# Reading Substitutions in a Minibinder for Skp

The target is the chaperone protein Skp from Enterobacterales.

Target sequence: MKKWLVAAGLGIAMVASAGAQAASSIAVVNMGNLFQQVAQSTGVSKTLENEFKGRAGELQGMENDLQSKMQRLQRDGSTMKASDRSKMEKDVMAQRQAFSQKAQAFEQDRNRRSNEERGKLVTRIQAAVKKVADDKGYDVVLDANTVAYSGNDVKDITADVLKQVK

Starting minibinder: SDSSSSSSSSSSSSSSLLDAILDKFVDGSPIFRPVSRIIRKWELVDELLDGDDDDDLLEAALELLRQ

This is the structural model for those sequences.
Amino acid sequence: MKKWLVAAGLGIAMVASAGAQAASSIAVVNMGNLFQQVAQSTGVSKTLENEFKGRAGELQGMENDLQSKMQRLQRDGSTMKASDRSKMEKDVMAQRQAFSQKAQAFEQDRNRRSNEERGKLVTRIQAAVKKVADDKGYDVVLDANTVAYSGNDVKDITADVLKQVK
Amino acid sequence: SDSSSSSSSSSSSSSSLLDAILDKFVDGSPIFRPVSRIIRKWELVDELLDGDDDDDLLEAALELLRQ
């Protein structure tokens, strides 16, 4: 099939292809794979770690101090003056409350920041999926992790989307 | 507030999978994993003590913290 035959063949193939394009074009994308790779390449874990490492160290220090006081109460409490033991028990109770409050705030802030970073990554990935779908003429792109079956003719655009998300 | 807004396209099922992936990153973190473990241990200690610092409960609490 030389150059002149290719032109004749294209005319026939274009007629057949027009009929096939009447159906919706569907692709699949592995959203879990995309998210994992984009999260790794953007260093989101490192960003969150750097943001929270000071507060993490503070909580660890508070825990160490609190544990030391409880150990002293267990070891020496029976030989302590009753007033000294009572004062130390109240101090431990107050420090348990302070630790609990800071720990709760830490976990709430970590969850909020993690959700914000997930939302940013999802938005970025969705934009890349849309760009690839527009360029290749797909009408619907489904998450491969939620699809019960996709046959051999359904394209997987995960690799193309990974290139685009950069 | 309780957020959750239904996004324009992606479903909440996909959101659960992505949450699990991020949780896996946190669980492997040298910063978050030790702190989460400490917080979990102290929740159990506080539940055990319930405002009462009896000597037997204090020893049990210290044993929980050693785990």

All structures and binding effects described here come from a prediction model, not from laboratory measurement.

## Step 1: S29P, F32Y, L49I and G51E

Could these substitutions weaken the interaction with the target?

Prediction: Yes, they likely weaken it greatly, and the starting design remains the parent sequence. Originally, binder Ser29 hydrogen-bonds to target Glu49, and binder Phe32 nestles among the target's Leu48, Glu49, Phe52, Phe106 and Arg110. Proline removes a hydroxyl, while tyrosine brings one into a partly oily site. Either could hurt, but the variant cannot be placed reliably on Skp, so the cause stays open.

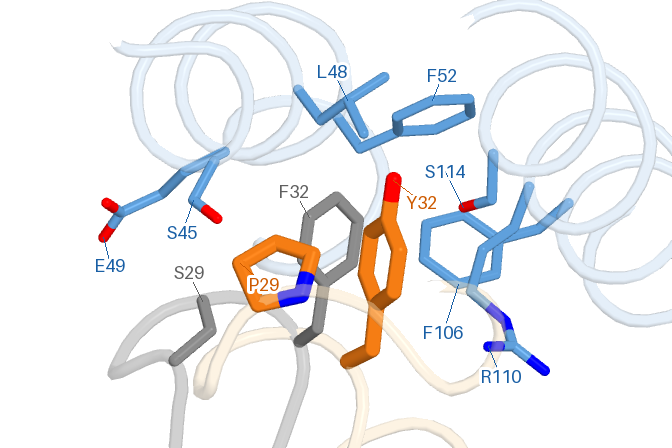
F32Y and S29P near target Leu48, Glu49, Phe52 and Phe106, with old side chains gray, new ones orange and target residues blue. In every panel, a dashed line is a polar contact in that particular model; the text counts only contacts that most of the models share.

## Step 2: S14H, I31M and L58F

Is this version a better binder than the parent sequence?

Prediction: No, it is a poorer one and is set aside. Binder His14 keeps the hydrogen bond to target Asp143, and Met31 still meets the target's Glu49 and Lys53. Binder Phe58 loses touch with target Leu73, and binder Asp53 gives up its salt bridge to target Arg96. Either loss may contribute.

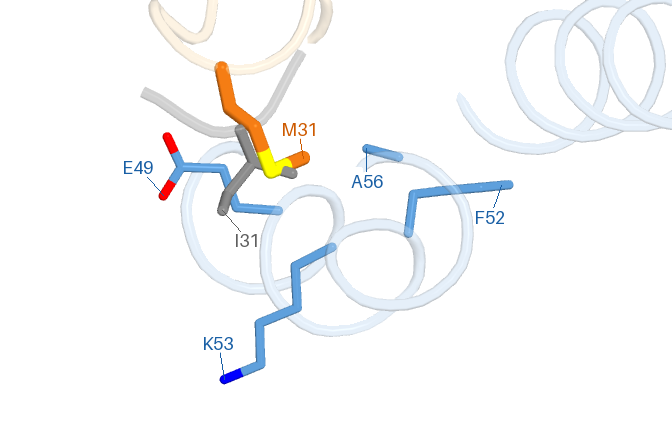
I31M beside target Glu49, Phe52, Lys53 and Ala56.

## Step 3: I31V, I38L, V45I and D50T

Does this variant bind less well than the parent sequence?

Prediction: Yes, less well, so it is dropped. Binder Val31 keeps isoleucine's partners, but Leu38 no longer reaches target Phe99, suggesting that side-chain shape matters here. The binder's Ile45 and Thr50 make no lasting contact, and salt bridges to the target's Arg85 and Arg96 disappear elsewhere.

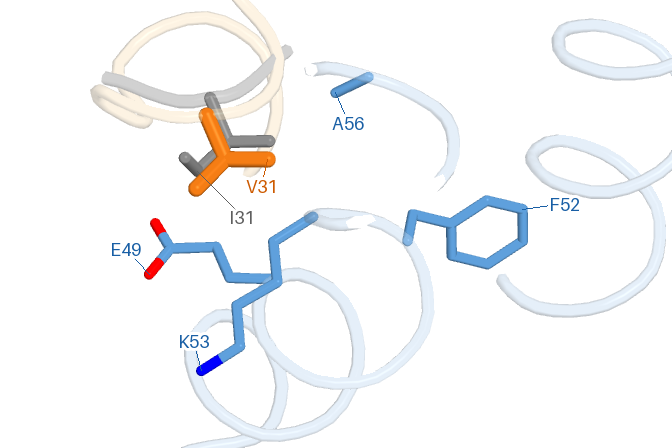
I31V beside target Glu49, Phe52, Lys53 and Ala56.

## Step 4: I21A, S29Y, V35L and D46Y

What happens to binding with these substitutions?

Prediction: It gets much weaker, and the parent sequence stands. Binder Ile21 normally covers the target's Gly32, Phe35 and Gln36; alanine appears too short to do so. Binder Tyr29 loses the hydrogen bond to target Glu49, Tyr46 forfeits the salt bridge to target Arg96, and Leu35 trades target Gln60 for Leu59. The whole binder shifts, making blame hard to assign.

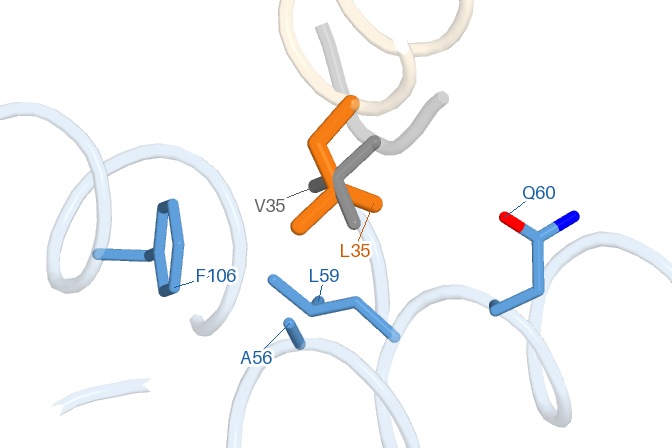
V35L among target Ala56, Leu59, Gln60 and Phe106.

## Step 5: I39L, L58K and L62I

Is it true that these substitutions leave binding unaffected?

Prediction: No, binding drops sharply, and none is kept. Binder Leu39 retains the target's Ala103 and Glu107. In the binder's fourth helix, however, Lys58 abandons the target's Met70, Leu73 and Gln74, and Ile62 holds only Gln74. Charged lysine probably suits the oily Met70 and Leu73 surface poorly.

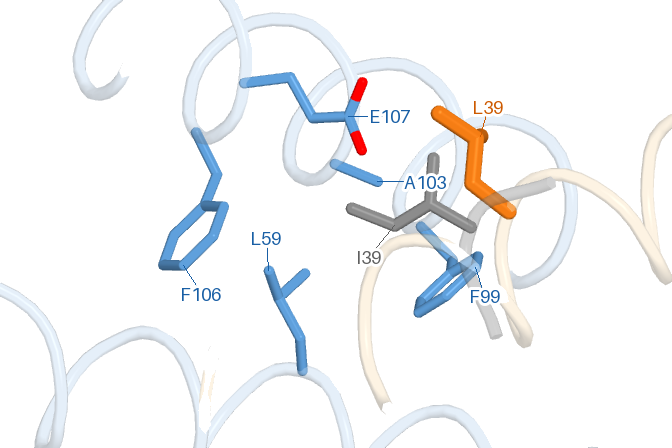
I39L near target Phe99, Ala103, Phe106 and Glu107.

## Step 6: L22F, I39F and L58Y

Is binding lost with these substitutions?

Prediction: Yes, it declines, so the parent sequence is unchanged. Binder Phe22 spreads beyond the target's Phe35 and Arg118 toward Val44 and Leu121, while Phe39 keeps its old partners. Binder Tyr58 hydrogen-bonds to the backbone of target Met70 but misses Leu73, and binder Ser36 loses its bond to target Arg110. Larger rings may add contact while disturbing the surrounding fit.

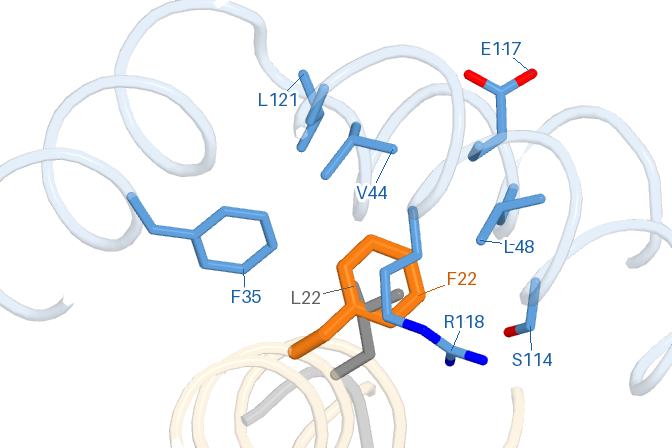
L22F near target Phe35, Val44, Ser114, Arg118 and Leu121.

## Step 7: S29N, F32L and D46N

Could this combination weaken the interaction?

Prediction: Yes, it likely does, and it is discarded. Binder Asn29 adds hydrogen bonds to target Ser45, but Leu32 reaches only target Leu48, losing the aromatic neighbors Phe52 and Phe106. Binder Asn46 offers target Arg96 a neutral hydrogen bond in place of a salt bridge. The new polar contacts apparently cannot repay the missing ring and charge.

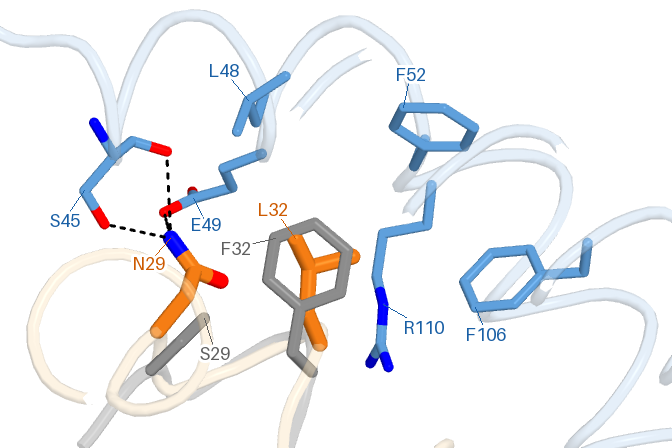
F32L and S29N near target Ser45, Leu48, Glu49, Phe52 and Phe106.

## Step 8: D19A, W42V and L58W

Does this version make a better binder than the parent sequence?

Prediction: Yes, it is the better binder and becomes the parent sequence. Binder Trp58 hydrogen-bonds to the backbone of target Met70 while still touching Leu73, a combination that neither phenylalanine nor tyrosine achieves. Binder Val42 keeps the target's Leu66 and Phe99 but sheds tryptophan's other contacts, including a hydrogen bond to Glu63. Binder Ala19 surrenders a salt bridge to target Arg118. Relocating the large ring may improve the fit, though neither tryptophan change is tested alone.

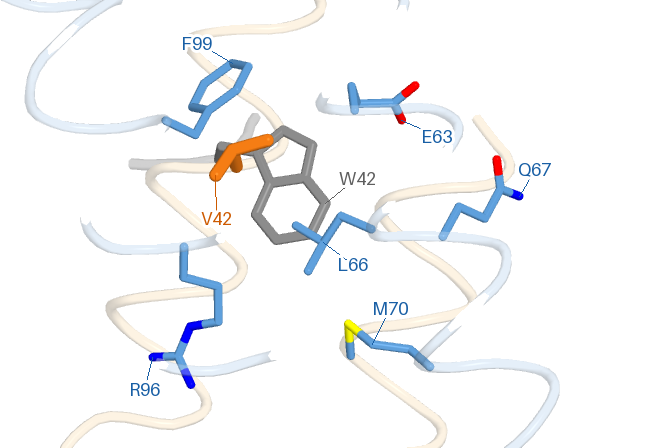
W42V near target Glu63, Leu66, Met70, Arg96 and Phe99.

## Step 9: L18T, I38L, L49Y and L62T

Does this variant bind less well than the parent sequence?

Prediction: Yes, less well, and it is not carried forward. Binder Thr18 leaves target Met31 and hydrogen-bonds to Arg118, while Leu38 adds target Leu59. Binder Tyr49 swaps packing against target Arg96 for a backbone hydrogen bond, and Thr62 keeps its partners. The contacts offer no clear explanation, although both threonines supply less oily surface than leucine.

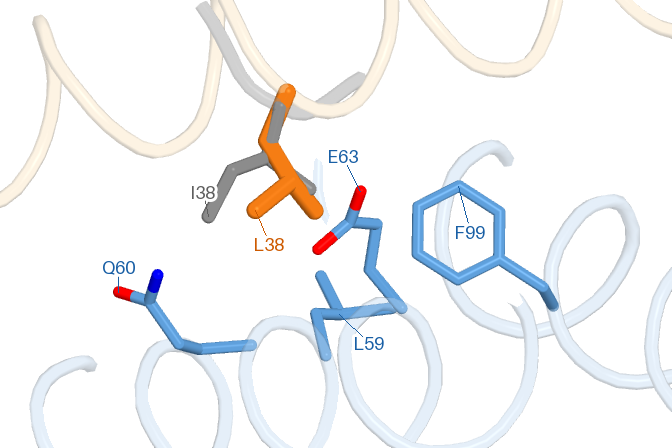
I38L among target Leu59, Gln60, Glu63 and Phe99.

## Step 10: F25M, S29T, I31V and P34A

What happens to binding if these substitutions go in?

Prediction: It improves, and all four join the parent sequence. Binder Met25 stays against the target's Ala39 and Gln40 but releases Gln36. In the binder's loop, Thr29 rests on target Ser45 and Glu49, and the hydrogen bond to Glu49 now comes from the backbone of binder Val31. Binder Ala34 makes no lasting contact, but replacing proline may let its helix settle differently. I31V also appears in step 3's weaker variant, so it cannot claim the credit.

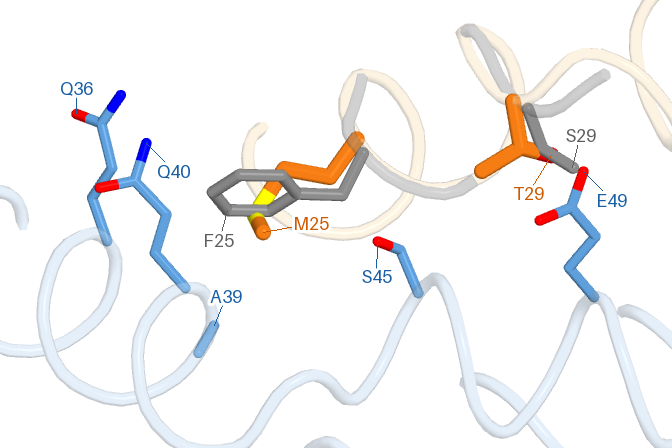
F25M and S29T near target Gln36, Ala39, Gln40, Ser45 and Glu49.

## Step 11: L18F, L49A and E59K

Is it true that this combination leaves binding unaffected?

Prediction: No, binding drops, and the parent sequence stays. Binder Phe18 adds target Val122 to its partners, and Lys59 remains peripheral. Binder Ala49 only grazes target Arg96, and binder Trp58 loses its hydrogen bond to target Met70. Leucine at binder position 49 may be useful for covering the arginine's hydrocarbon stem.

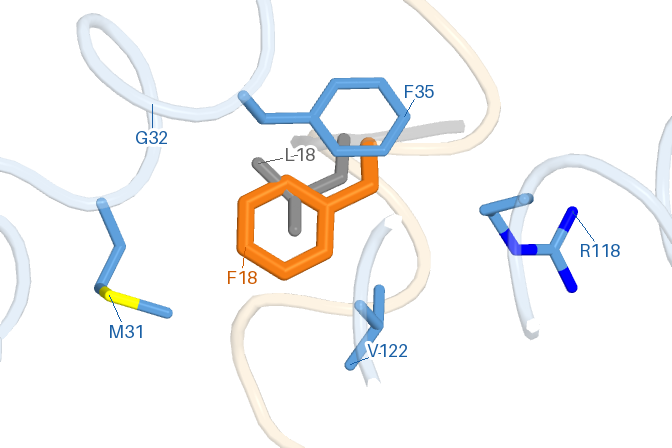
L18F near target Met31, Phe35, Arg118 and Val122.

## Step 12: I21S, I38Q and L49Y

Is binding lost with this combination?

Prediction: Yes, it declines, and the variant is set aside. Binder Ser21 retains target Phe35 but loses Gly32 and Gln36, again suggesting that this position needs isoleucine's bulk. Binder Gln38 gains a hydrogen bond to target Glu63 while leaving Phe99. Binder Tyr49 once more replaces packing against target Arg96 with a backbone bond.

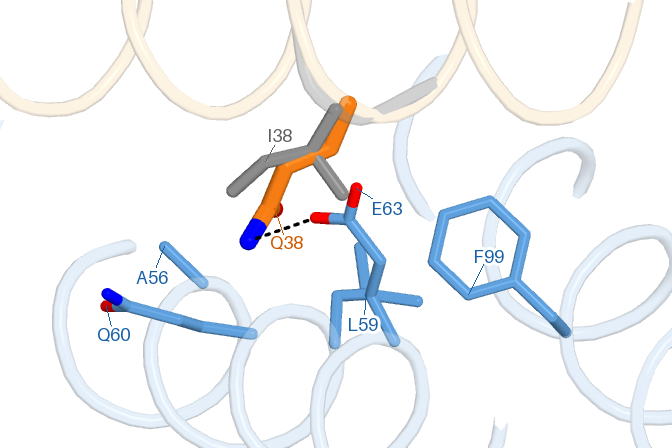
I38Q near target Gln60, Glu63 and Phe99.

## Step 13: I38E, V42A and L62H

Could these substitutions weaken the interaction?

Prediction: Yes, they likely do, so none is retained. Binder Glu38 places a negative charge beside target Glu63, and binder Lys41 loses its salt bridge to that residue, consistent with repulsion. Binder Ala42 still touches target Phe99, but His62 loses the target's Met70 and Gln71. The neighboring Trp58 also loosens its hold.

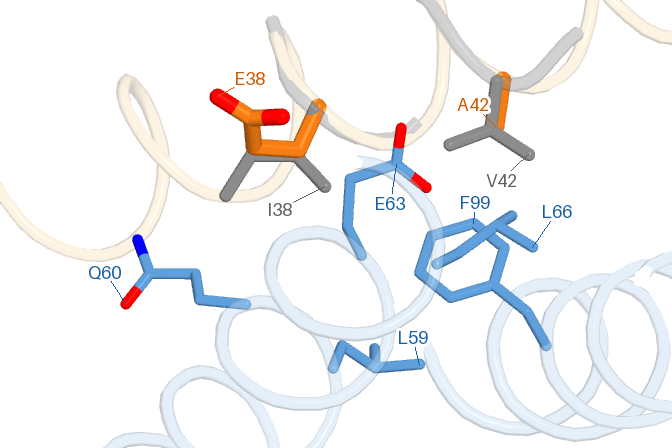
I38E and V42A near target Gln60, Glu63, Leu66 and Phe99.

## Step 14: S13T, L18Q and A19D

Is this version a better binder than the parent sequence?

Prediction: No, they are on par, and the parent sequence is kept. Binder Thr13 stays at the margin, and Gln18 keeps the target's Phe35 and Arg118 while losing Met31. Binder Asp19 restores the salt bridge to target Arg118. These effects may cancel, or each may matter little.

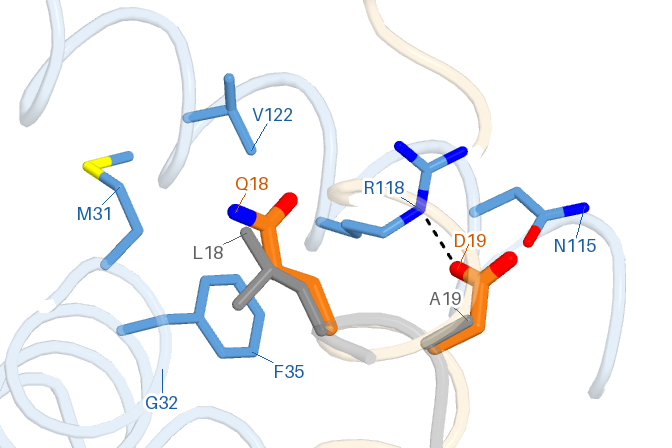
L18Q and A19D near target Met31, Phe35 and Arg118.

## Step 15: V35A, I38S, E43R and L57A

Does this variant bind less well than the parent sequence?

Prediction: No, it binds better and becomes the parent sequence. Binder Glu43 carries the same charge as nearby target Glu107; Arg43 forms a salt bridge with it instead, a plausible source of the gain. Binder Ser38 trades packing for a hydrogen bond to target Glu63, though glutamine makes such a bond in step 12's weaker variant. Binder Ala35 keeps the target's Ala56 and Phe106, binder Ile39 takes over its contact with target Leu59, and Ala57 stays off the interface.

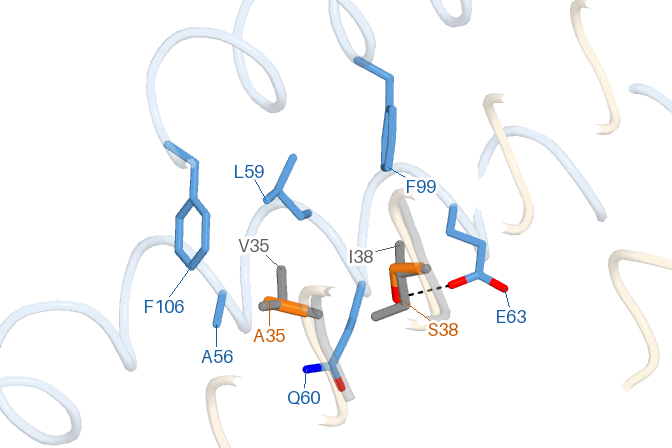
V35A and I38S near target Ala56, Leu59, Glu63 and Phe106.

## Step 16: L22V, D27E, A34R and L65R

What happens to binding with this combination?

Prediction: It gets much weaker, so the parent sequence stands. Binder Val22 keeps leucine's partners, and Arg34 hardly meets the target. Binder Glu27 fails to keep aspartate's salt bridge to target Arg110, binder Asp23 loses its own, and Arg65 leaves target Gln67. Losing both bridges may be costly, suggesting that an acid's reach matters as well as its charge.

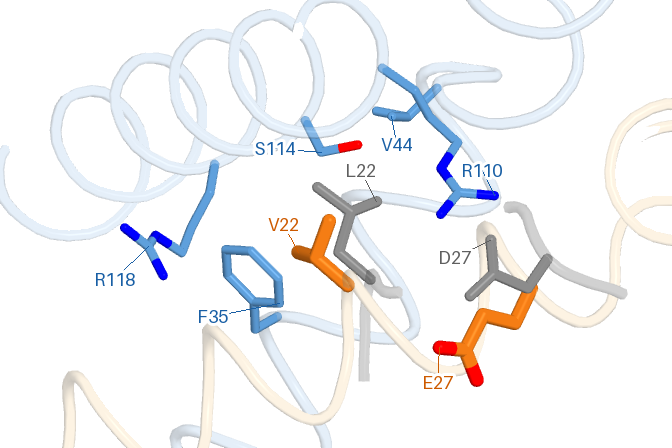
L22V and D27E near target Phe35, Arg110, Ser114 and Arg118.

## What Skp wants from a binder

The best design combines the substitutions from steps 8, 10 and 15. It has a confidently modelled interface and is predicted to bind far better than the starting design.

Final sequence: SDSSSSSSSSSSSSSSLLAAILDKMVDGTPVFRAASRSIRKVRLVDELLDGDDDDDAWEAALELLRQ

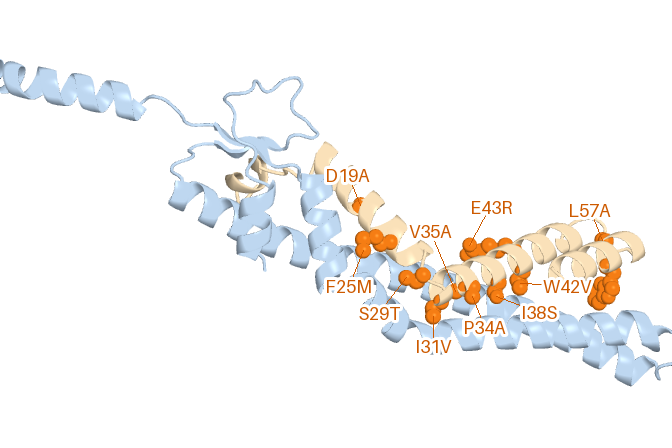
The final complex, with Skp pale blue, the binder pale orange and side chains that differ from the start as orange spheres.

Because substitutions always come in groups, preferences at single positions are inferences. The predictions favor hydrophobic anchors along three binder helices. The binder's Ile21 and Leu22 cover target Phe35, Phe32 meets target Phe52 and Phe106, and Ile39 and Val42 share target Phe99. Binder Trp58 and Leu62 lie over target Met70, while Leu49 rests against target Arg96.

Around these anchors, the predictions favor complementary charges: binder Asp23 and Asp27 for target Arg110, Asp46 and Asp50 for target Arg96, Lys41 for target Glu63, and Arg43 for target Glu107. Small side chains are accommodated at binder positions 29, 35 and 38.

They disfavor shrinking binder Ile21, replacing Phe32, Leu49 or Leu62 with the alternatives tried, putting lysine at binder position 58, and placing an acid beside target Glu63. Extra bulk or an extra hydrogen bond does not reliably improve predicted binding; a good fit with matched charges appears to matter more.